The target is a GTP cyclohydrolase 1 type 2 homolog from Gammaproteobacteria.

Target sequence: MVDLRALVAYLDTLLECGRIQDYAPNGLQVEGRARVGRLVTGVSASLALLEAAREAGADAVLVHHGYFWRGESPCVTGMRRARLALLLEAQMSLLAYHLPLDAHPKLGNNAALGRILGLPQDGRFAPGEGPEIVFWGELPEPLPLAELARRVATRLGRDPLVVAGGEHPVRRIAWCSGAAQGYLEAVAARGFDAYLSGEISEPTFHAARELGVHYLAAGHHATERYGVRTLGEHLAQHFGIEHRHVEIDNPV

Starting nanobody, numbered sequentially along the chain: EVQLVESGGGVVQPGGSLRLSCAASGFTLDEYITYWYRQAAGIERELIASIVDEDLTFYVDSVKGRFTISRDNSENTMYLQMNSLRAEDTGLYYCAALIFEEGRDFSPKTYWGQGTLVTVSS

A model of the two together, with the target as the first chain:
């Protein structure tokens, strides 16, 4: 058992949340009981995840995608009402870590993604005004695009959508989990052979071809399910609490 | 093969100092969070310190200000400097690492050393 405030304070320090401006509150979003003995992790705080966490007897749920996004109506109605009611009735806390979890060099989504795909983590950069969330590395041997795509499919269990930016092999690769297709121009300006993210938009297809950078859309969910799981296992190790990762299948 | 090997344990008087070493092989130490644990007789293993990087370390209250965790990345070795030792610090000291294995069945796993014995007695 760990005190909820101690758990939140540890996570805020570990993930350096005070250094990162974000589009939603990082940390404790919905307060439940004061002591945490069982933690459930998942990607998004959907009703399905909350129901599974309640069935598992969770004291807290830790997610990458929580609530209270910038520009969202503050009114508690409909879907939002149902989710908040479940948390409050179960006295179950909701903890959310968005950009800090993407950026973390050891526990984060992009660190995990690099390790899963066997990519060297040689550096990171900030694609704009936010934190350093684009990770990159140089492969010891150049890899044909088709072989990279096969590795991604095998290791993430999902075929990526691939846009060839030319005929070149991949030596220098950048990646950023989730919906980071918008960083393709920043990646191209730095001279990478390929860029991997989760999602793709219609303009991304044309930009990849025009900029000469291969683009791989490997899945938003598939690229972001490992950070929260890794973080949960670390917390179990650190505090001696129980942890269970719950997978809610999502093809996006 | 991932291995962690502790050394530097021994017998020391109360108020004395000791430096433990943890040599890592099969992985790069500074890519992961690494830990020192201790186990006193008849008690479960307890976390005492952890290191994320040289600027981010954590200690339990009972060792704060007395113990210092550090790493030498060129030697792939973690250290625990123990000062102002007390009788209650007697125990078997383990290093550990939370390592993320590659592959489809990605699963974080904790690896443990064999332990090194520290005895604090007059």
């Amino acid at each position: 058992m760990v005190d909820l405030r101690a758990l939140v304070a540890y996570l805020d320090t570990l993930l350096e949340c005070g250094r990162i401006q974000d589009y939603a509150p990082n940390g404790l979003q919905v307060e439940g009981r004061a002591r945490v003995g069982r933690l459930v992790t998942g990607v998004s705080a959907s009703l399905a995840l909350l129901e599974a966490a309640r069935e598992a007897g969770a004291d807290a749920v830790l997610v990458h995608h929580g609530y209270f996004w910038r520009g969202e109506s503050p009114c508690v109605t409909g879907m939002r009402r149902a989710r908040l009611a479940l948390l409050l009735e179960a006295q179950m806390s909701l903890l959310a870590y968005h950009l800090p979890l993407d950026a973390h060099p050891k526990l984060g989504n992009n660190a995990a993604l690099g390790r899963i795909l066997g990519l060297p983590q040689d550096g990171r950069f900030a694609p704009g005004e936010g934190p350093e969330i684009v990770f990159w590395g140089e492969l010891p041997e150049p890899l044909p695009l088709a072989e990279l795509a096969r590795r991604v499919a095998t290791r993430l269990g999902r075929d990526p959508l691939v846009v060839a930016g030319g005929e070149h092999p991949v030596r220098r690769i950048a990646w950023c989990s989730g919906a980071a297709q918008g960083y393709l121009e920043a990646v191209a300006a730095r001279g990478f052979d390929a860029y991997l993210s989760g999602e793709i938009s219609e303009p991304t297809f044309h930009a990849a071809r025009e900029l000469g950078v291969h683009y791989l859309a490997a899945g938003h969910h598939a690229t972001e399910r490992y950070g929260v799981r890794t973080l949960g296992e670390h917390l179990a190790q650190h505090f001696g609490i129980e942890h269970r990762h719950v997978e809610i299948d999502n093809p996006v | 093969e991932v291995q962690l090997v502790e050394s530097g344990g021994g017998v020391v008087q109360p108020g004395g100092s000791l430096r433990l070493s943890c040599a890592a092989s099969g992985f790069t130490l500074d890519e992961y969070i690494t830990y020192w644990y201790r186990q006193a007789a008849g008690i479960e293993r307890e976390l005492i310190a952890s290191i994320v990087d040289e600027d981010l370390t954590f200690y339990v209250d009972s060792v704060k200000g007395r113990f210092t965790i550090s790493r030498d990345n060129s030697e792939n070795t973690m250290y625990l400097q123990m000062n102002s030792l007390r009788a209650e610090d007697t125990g078997l000291y383990y290093c550990a690492a939370l390592i993320f294995e590659e592959g489809r069945d990605f699963s974080p796993k904790t690896y443990w050393g064999q332990g090194t014995l520290v005895t604090v007695s007059s």

Every structure and binding effect described here comes from computation, and none has been measured.

## Round 1: Positions 33 and 52

Is I33F+V52Y a favourable change for binding? No, it is predicted to be unfavourable. In CDR1, F33 keeps isoleucine's contacts with target L107 and H234 and adds L14. In CDR2, Y52 gains packing and a hydrogen bond to target H104. However, the nanobody's E31 and Y32 let go of target R115, suggesting that the added bulk displaces CDR1. The starting design remains the parent, the best design so far.

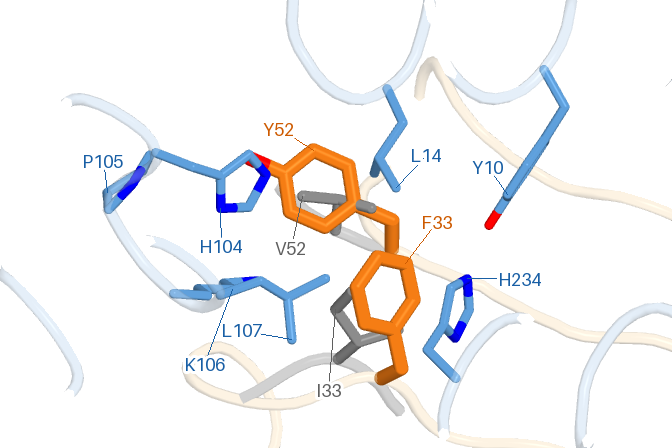
I33F+V52Y, with old side chains in gray, new ones in orange, and target residues including L14, H104, L107 and H234 in blue. The close-ups each come from a single predicted structure, whose polar contacts are dashed; some don't hold up in repeat predictions, and the text doesn't count them.

## Round 2: Positions 31 and 58

How is binding affected by E31D+F58Y? Positively, in the prediction, and this variant becomes the parent. D31 in CDR1 keeps the backbone hydrogen bond to target R115, while Y58 in CDR2 stays against target H238 but leaves Y10. These contacts don't explain the gain, and neither substitution can be credited alone.

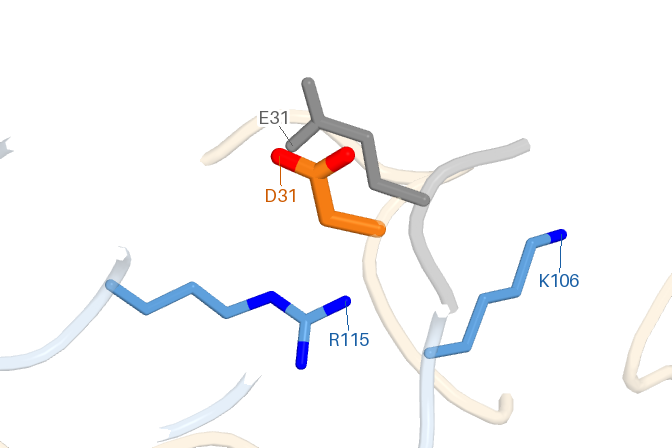
E31D beside target K106 and R115.

## Round 3: Positions 33 and 98

Could I33R+L98K weaken the interaction? Yes, it is expected to weaken it greatly. In the parent, I33 rests on target L107 and H234, and CDR3's L98 on target E233 and H234. The variant cannot be placed reliably, but burying positive charges at these hydrophobic positions is plausibly costly.

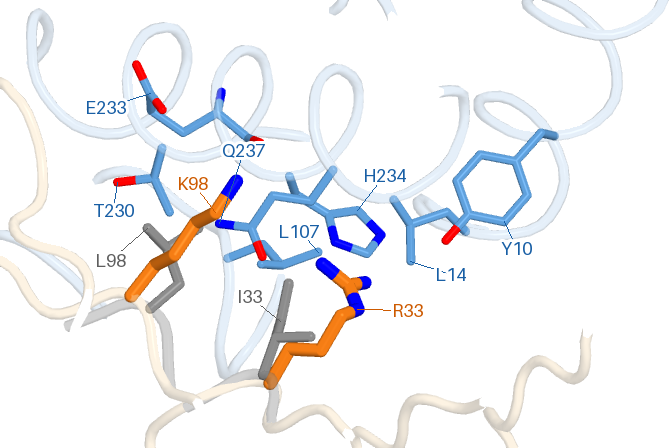
I33R+L98K laid onto the parent's pose, near target L107, E233 and H234.

## Round 4: Position 110

Is the effect of T110R on affinity positive, negative or null? The predicted effect is strongly negative. T110 in CDR3 hydrogen-bonds to target Q237, whereas arginine only leans against it. A small hydroxyl-bearing side chain seems to fit better, and a new salt bridge from nanobody E102 to target R155 doesn't compensate.

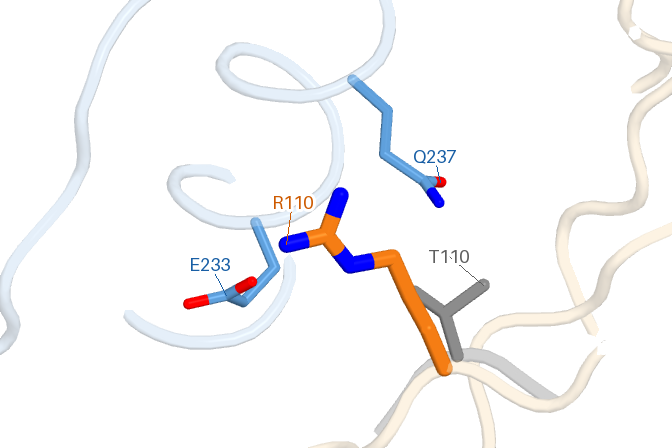
T110R beside target E233 and Q237.

## Round 5: Position 35

Does Y35Q favour binding? No, modelled binding is far worse. Y35 in CDR1 hydrogen-bonds to target H234 and lies against both H234 and Q237. Glutamine only grazes them, probably because it lacks the ring's reach and broad surface.

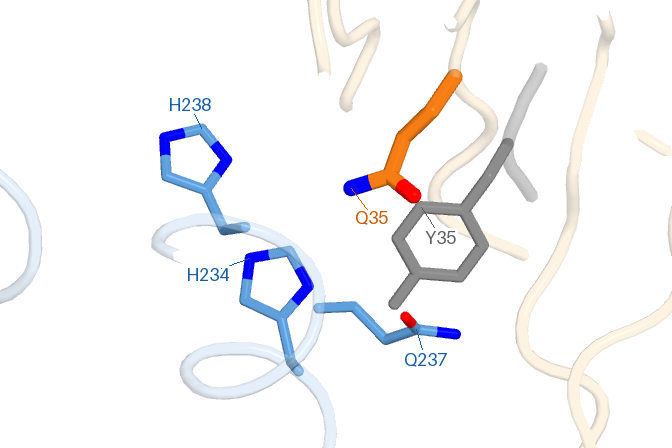
Y35Q beside target H234, Q237 and H238.

## Round 6: Positions 58 and 108

What does Y58N+P108F do to binding? It sets predicted binding back sharply. The parent's Y58 sits on target H238, and P108 in CDR3 on target R229 and E233. No dependable structure emerges for the variant, so the cause could be the lost aromatic ring, the replacement of a compact, rigid proline, or both.

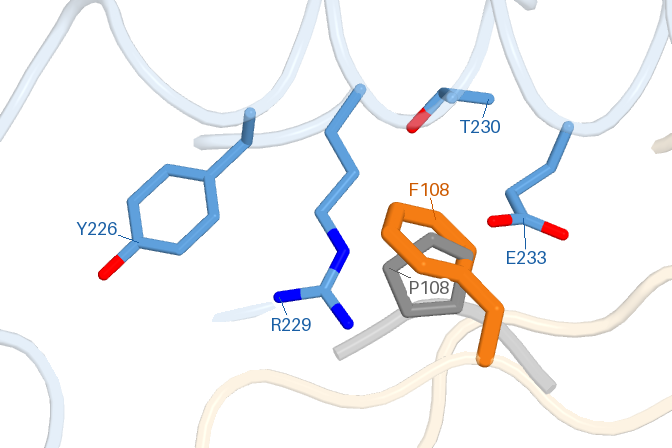
P108F among target Y226, R229, T230 and E233.

## Round 7: Position 98

Might L98T loosen the interaction? Yes, by a large margin in the prediction. Threonine trades leucine's packing against target E233 and H234 for a hydrogen bond to Q237. Hydrophobic coverage of this helix appears to be worth more than the polar contact.

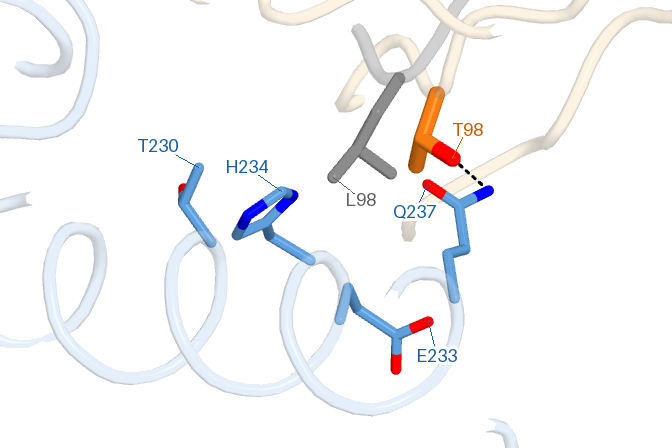
L98T near target E233, H234 and Q237.

## Round 8: Position 98 again

Does L98Q raise affinity, lower it or leave it alone? It lowers computed affinity substantially. Glutamine touches target E233 and hydrogen-bonds to the backbone of E233 and H234, yet loses leucine's packing on H234. Threonine loses it too, which supports a need for nonpolar contact here.

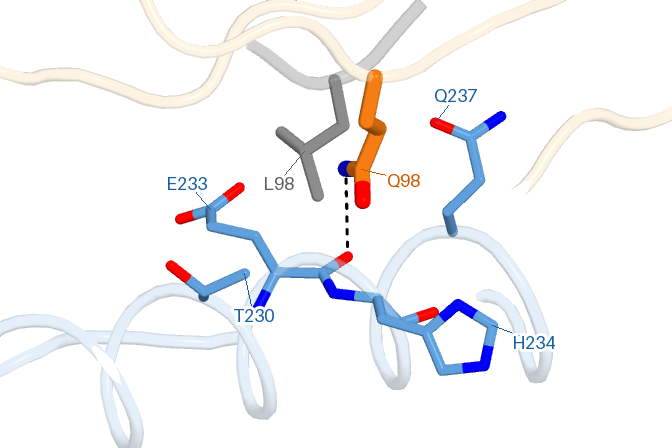
L98Q near target T230, E233, H234 and Q237.

## Round 9: Position 30

Is D30G a helpful substitution? No, it is predicted to hurt binding. Glycine preserves this CDR1 position's backbone hydrogen bond to target K106, but cannot make aspartate's salt bridge to that lysine. The missing charge pair is the likely cost.

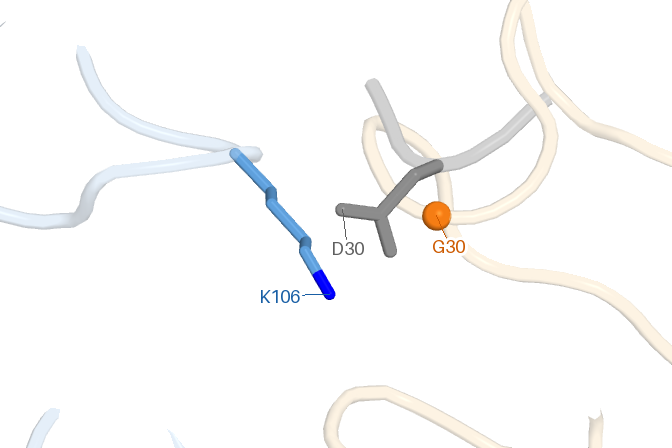
D30G beside target K106.

## Round 10: Position 35 again

How does binding respond to Y35T? Very negatively, according to the prediction. Tyrosine reaches target H234 and Q237, while the short threonine makes no lasting contact. Nanobody T110 also loses its hydrogen bond to target Q237. A hydroxyl seems of little use without the ring to position it.

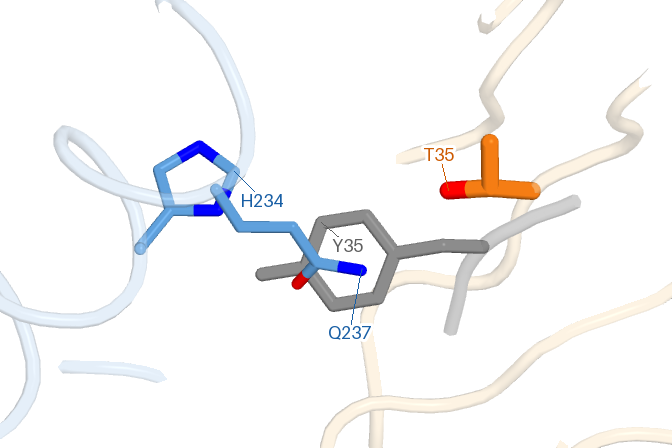
Y35T with target H234 and Q237.

## Round 11: Positions 58 and 107

Could Y58H+S107E weaken the interaction? That is unlikely, as predicted binding stays about the same. Histidine takes over tyrosine's contact with target H238, and E107 in CDR3 forms a salt bridge with target R229, which serine only brushes. The new charge pair comes with no net gain, so the round 2 design remains the parent.

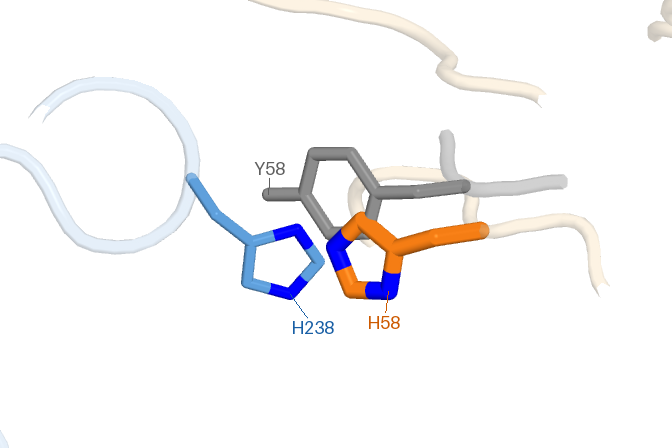
Y58H beside target H238.

## Round 12: Positions 31 and 52

Is D31G+V52Q positive, negative or neutral for affinity? It is computed to be heavily negative. In the parent, the backbones of D31 and V52 bond to target R115 and K106 respectively, and V52 touches target L14. The variant's placement is uncertain, so a floppier CDR1 or a polar group beside that leucine is only a possible explanation.

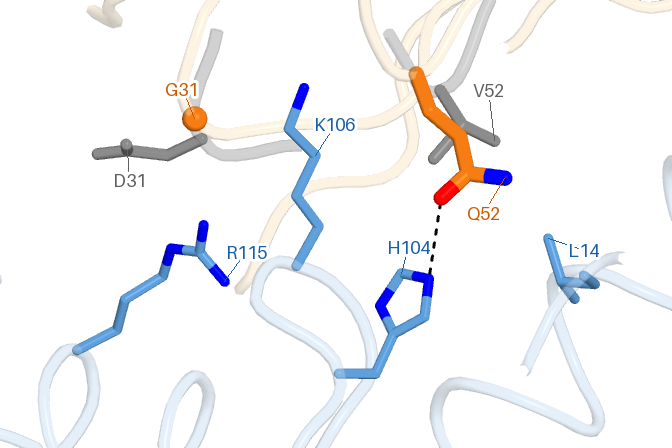
D31G+V52Q with target L14, H104, K106 and R115.

## Round 13: Position 106

Would F106Y be favourable for binding? Yes, it is predicted to help, and it joins the parent. Either ring at this CDR3 position lies against target I116 and R155. The hydroxyl may suit the polar surroundings of that arginine, but the contacts show no clear cause.

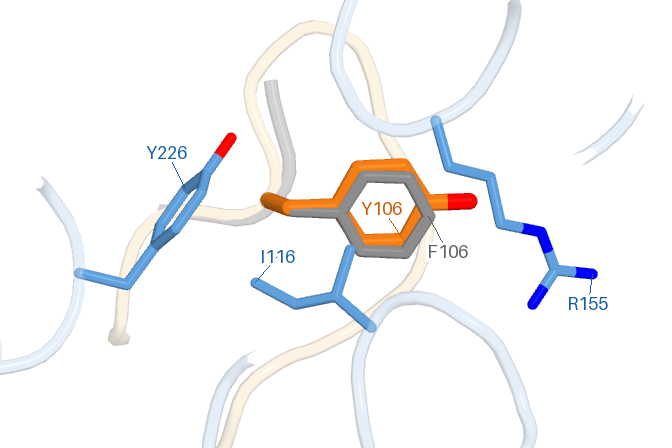
F106Y among target I116, R155 and Y226.

## Round 14: Position 56

How does L56F affect binding? It improves modelled binding and is carried forward. Leucine at this CDR2 position meets only target L14, while phenylalanine spreads across Y10, T13 and L14. The larger ring probably covers this mostly hydrophobic helix face more fully.

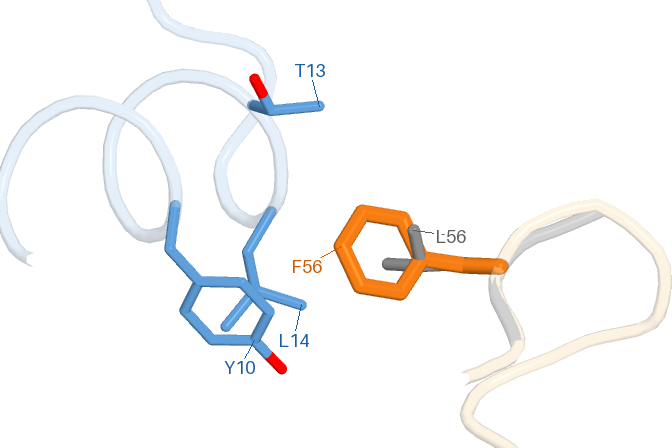
L56F against target Y10, T13 and L14.

## Round 15: Positions 30 and 108

Could D30E+P108I reduce affinity? Yes, it is expected to. E30 keeps the negative charge and the backbone bond to target K106 but loses the salt bridge, suggesting that length matters too. I108 retains proline's contacts with target T230 and E233 but drops R229. Either loss could be responsible.

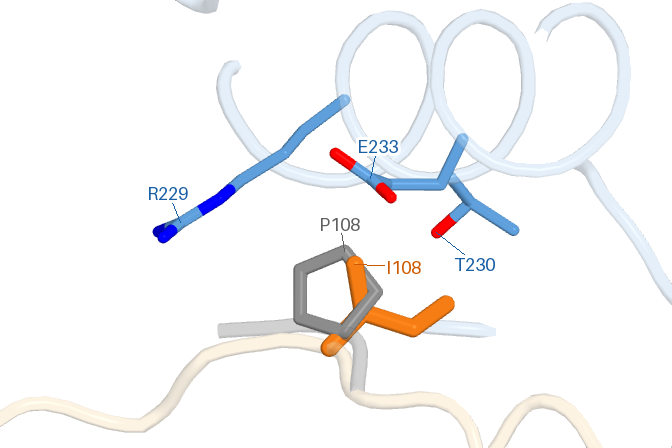
P108I beside target R229, T230 and E233.

## Round 16: Positions 104 and 110

Is the effect of R104P+T110S positive, negative or null? It is negative for predicted binding. CDR3 position 104 only skims target R155 with either residue. S110 keeps the hydrogen bond to target Q237 but lacks threonine's packing, and nanobody F100 shifts from target A112, I116 and Y226 to R115 and T230. The missing methyl group or a loop reshaped by proline could explain the result.

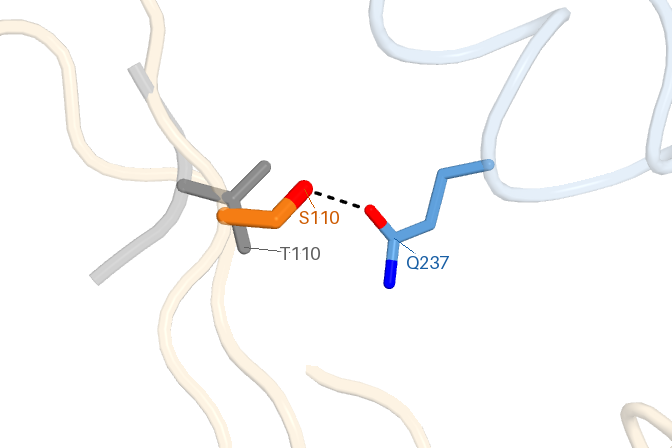
T110S beside target Q237.

## What this target wants

The best design overall carries E31D+L56F+F58Y+F106Y. It is predicted to bind far better than the starting nanobody, with a confidently modelled interface.

Final sequence: EVQLVESGGGVVQPGGSLRLSCAASGFTLDDYITYWYRQAAGIERELIASIVDEDFTYYVDSVKGRFTISRDNSENTMYLQMNSLRAEDTGLYYCAALIFEEGRDYSPKTYWGQGTLVTVSS

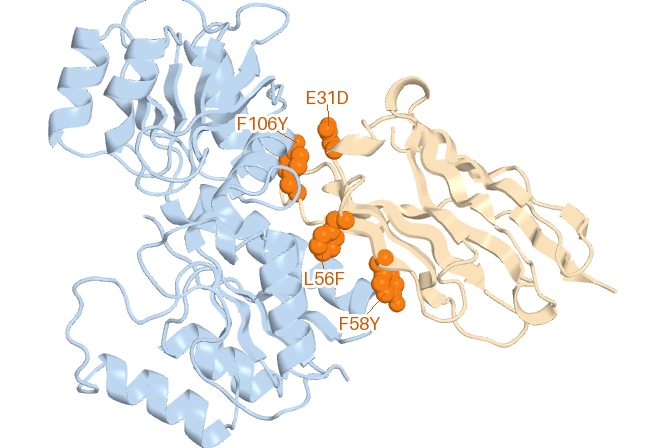
The final complex, with the target in pale blue, the nanobody in pale orange and the substituted side chains as orange spheres.

The predictions favour a close fit to the target helix bearing E233, H234 and Q237. On the nanobody, that means tyrosine's ring and hydroxyl at 35, a nonpolar leucine at 98 and a threonine at 110 that both packs and hydrogen-bonds. Every single substitution tried at these positions is very costly.

Around that core, they favour aspartate at 30 for target K106, phenylalanine at 56 for target Y10, T13 and L14, and tyrosine at 106 for target I116 and R155. Keeping D31, I33, V52, P108 and a ring at 58 also looks sensible, though that evidence comes only from paired substitutions.

They argue against shrinking position 35, putting polar or charged side chains at 98, or placing arginine at 110. In these models, new hydrogen bonds and salt bridges do not make up for disturbing the core.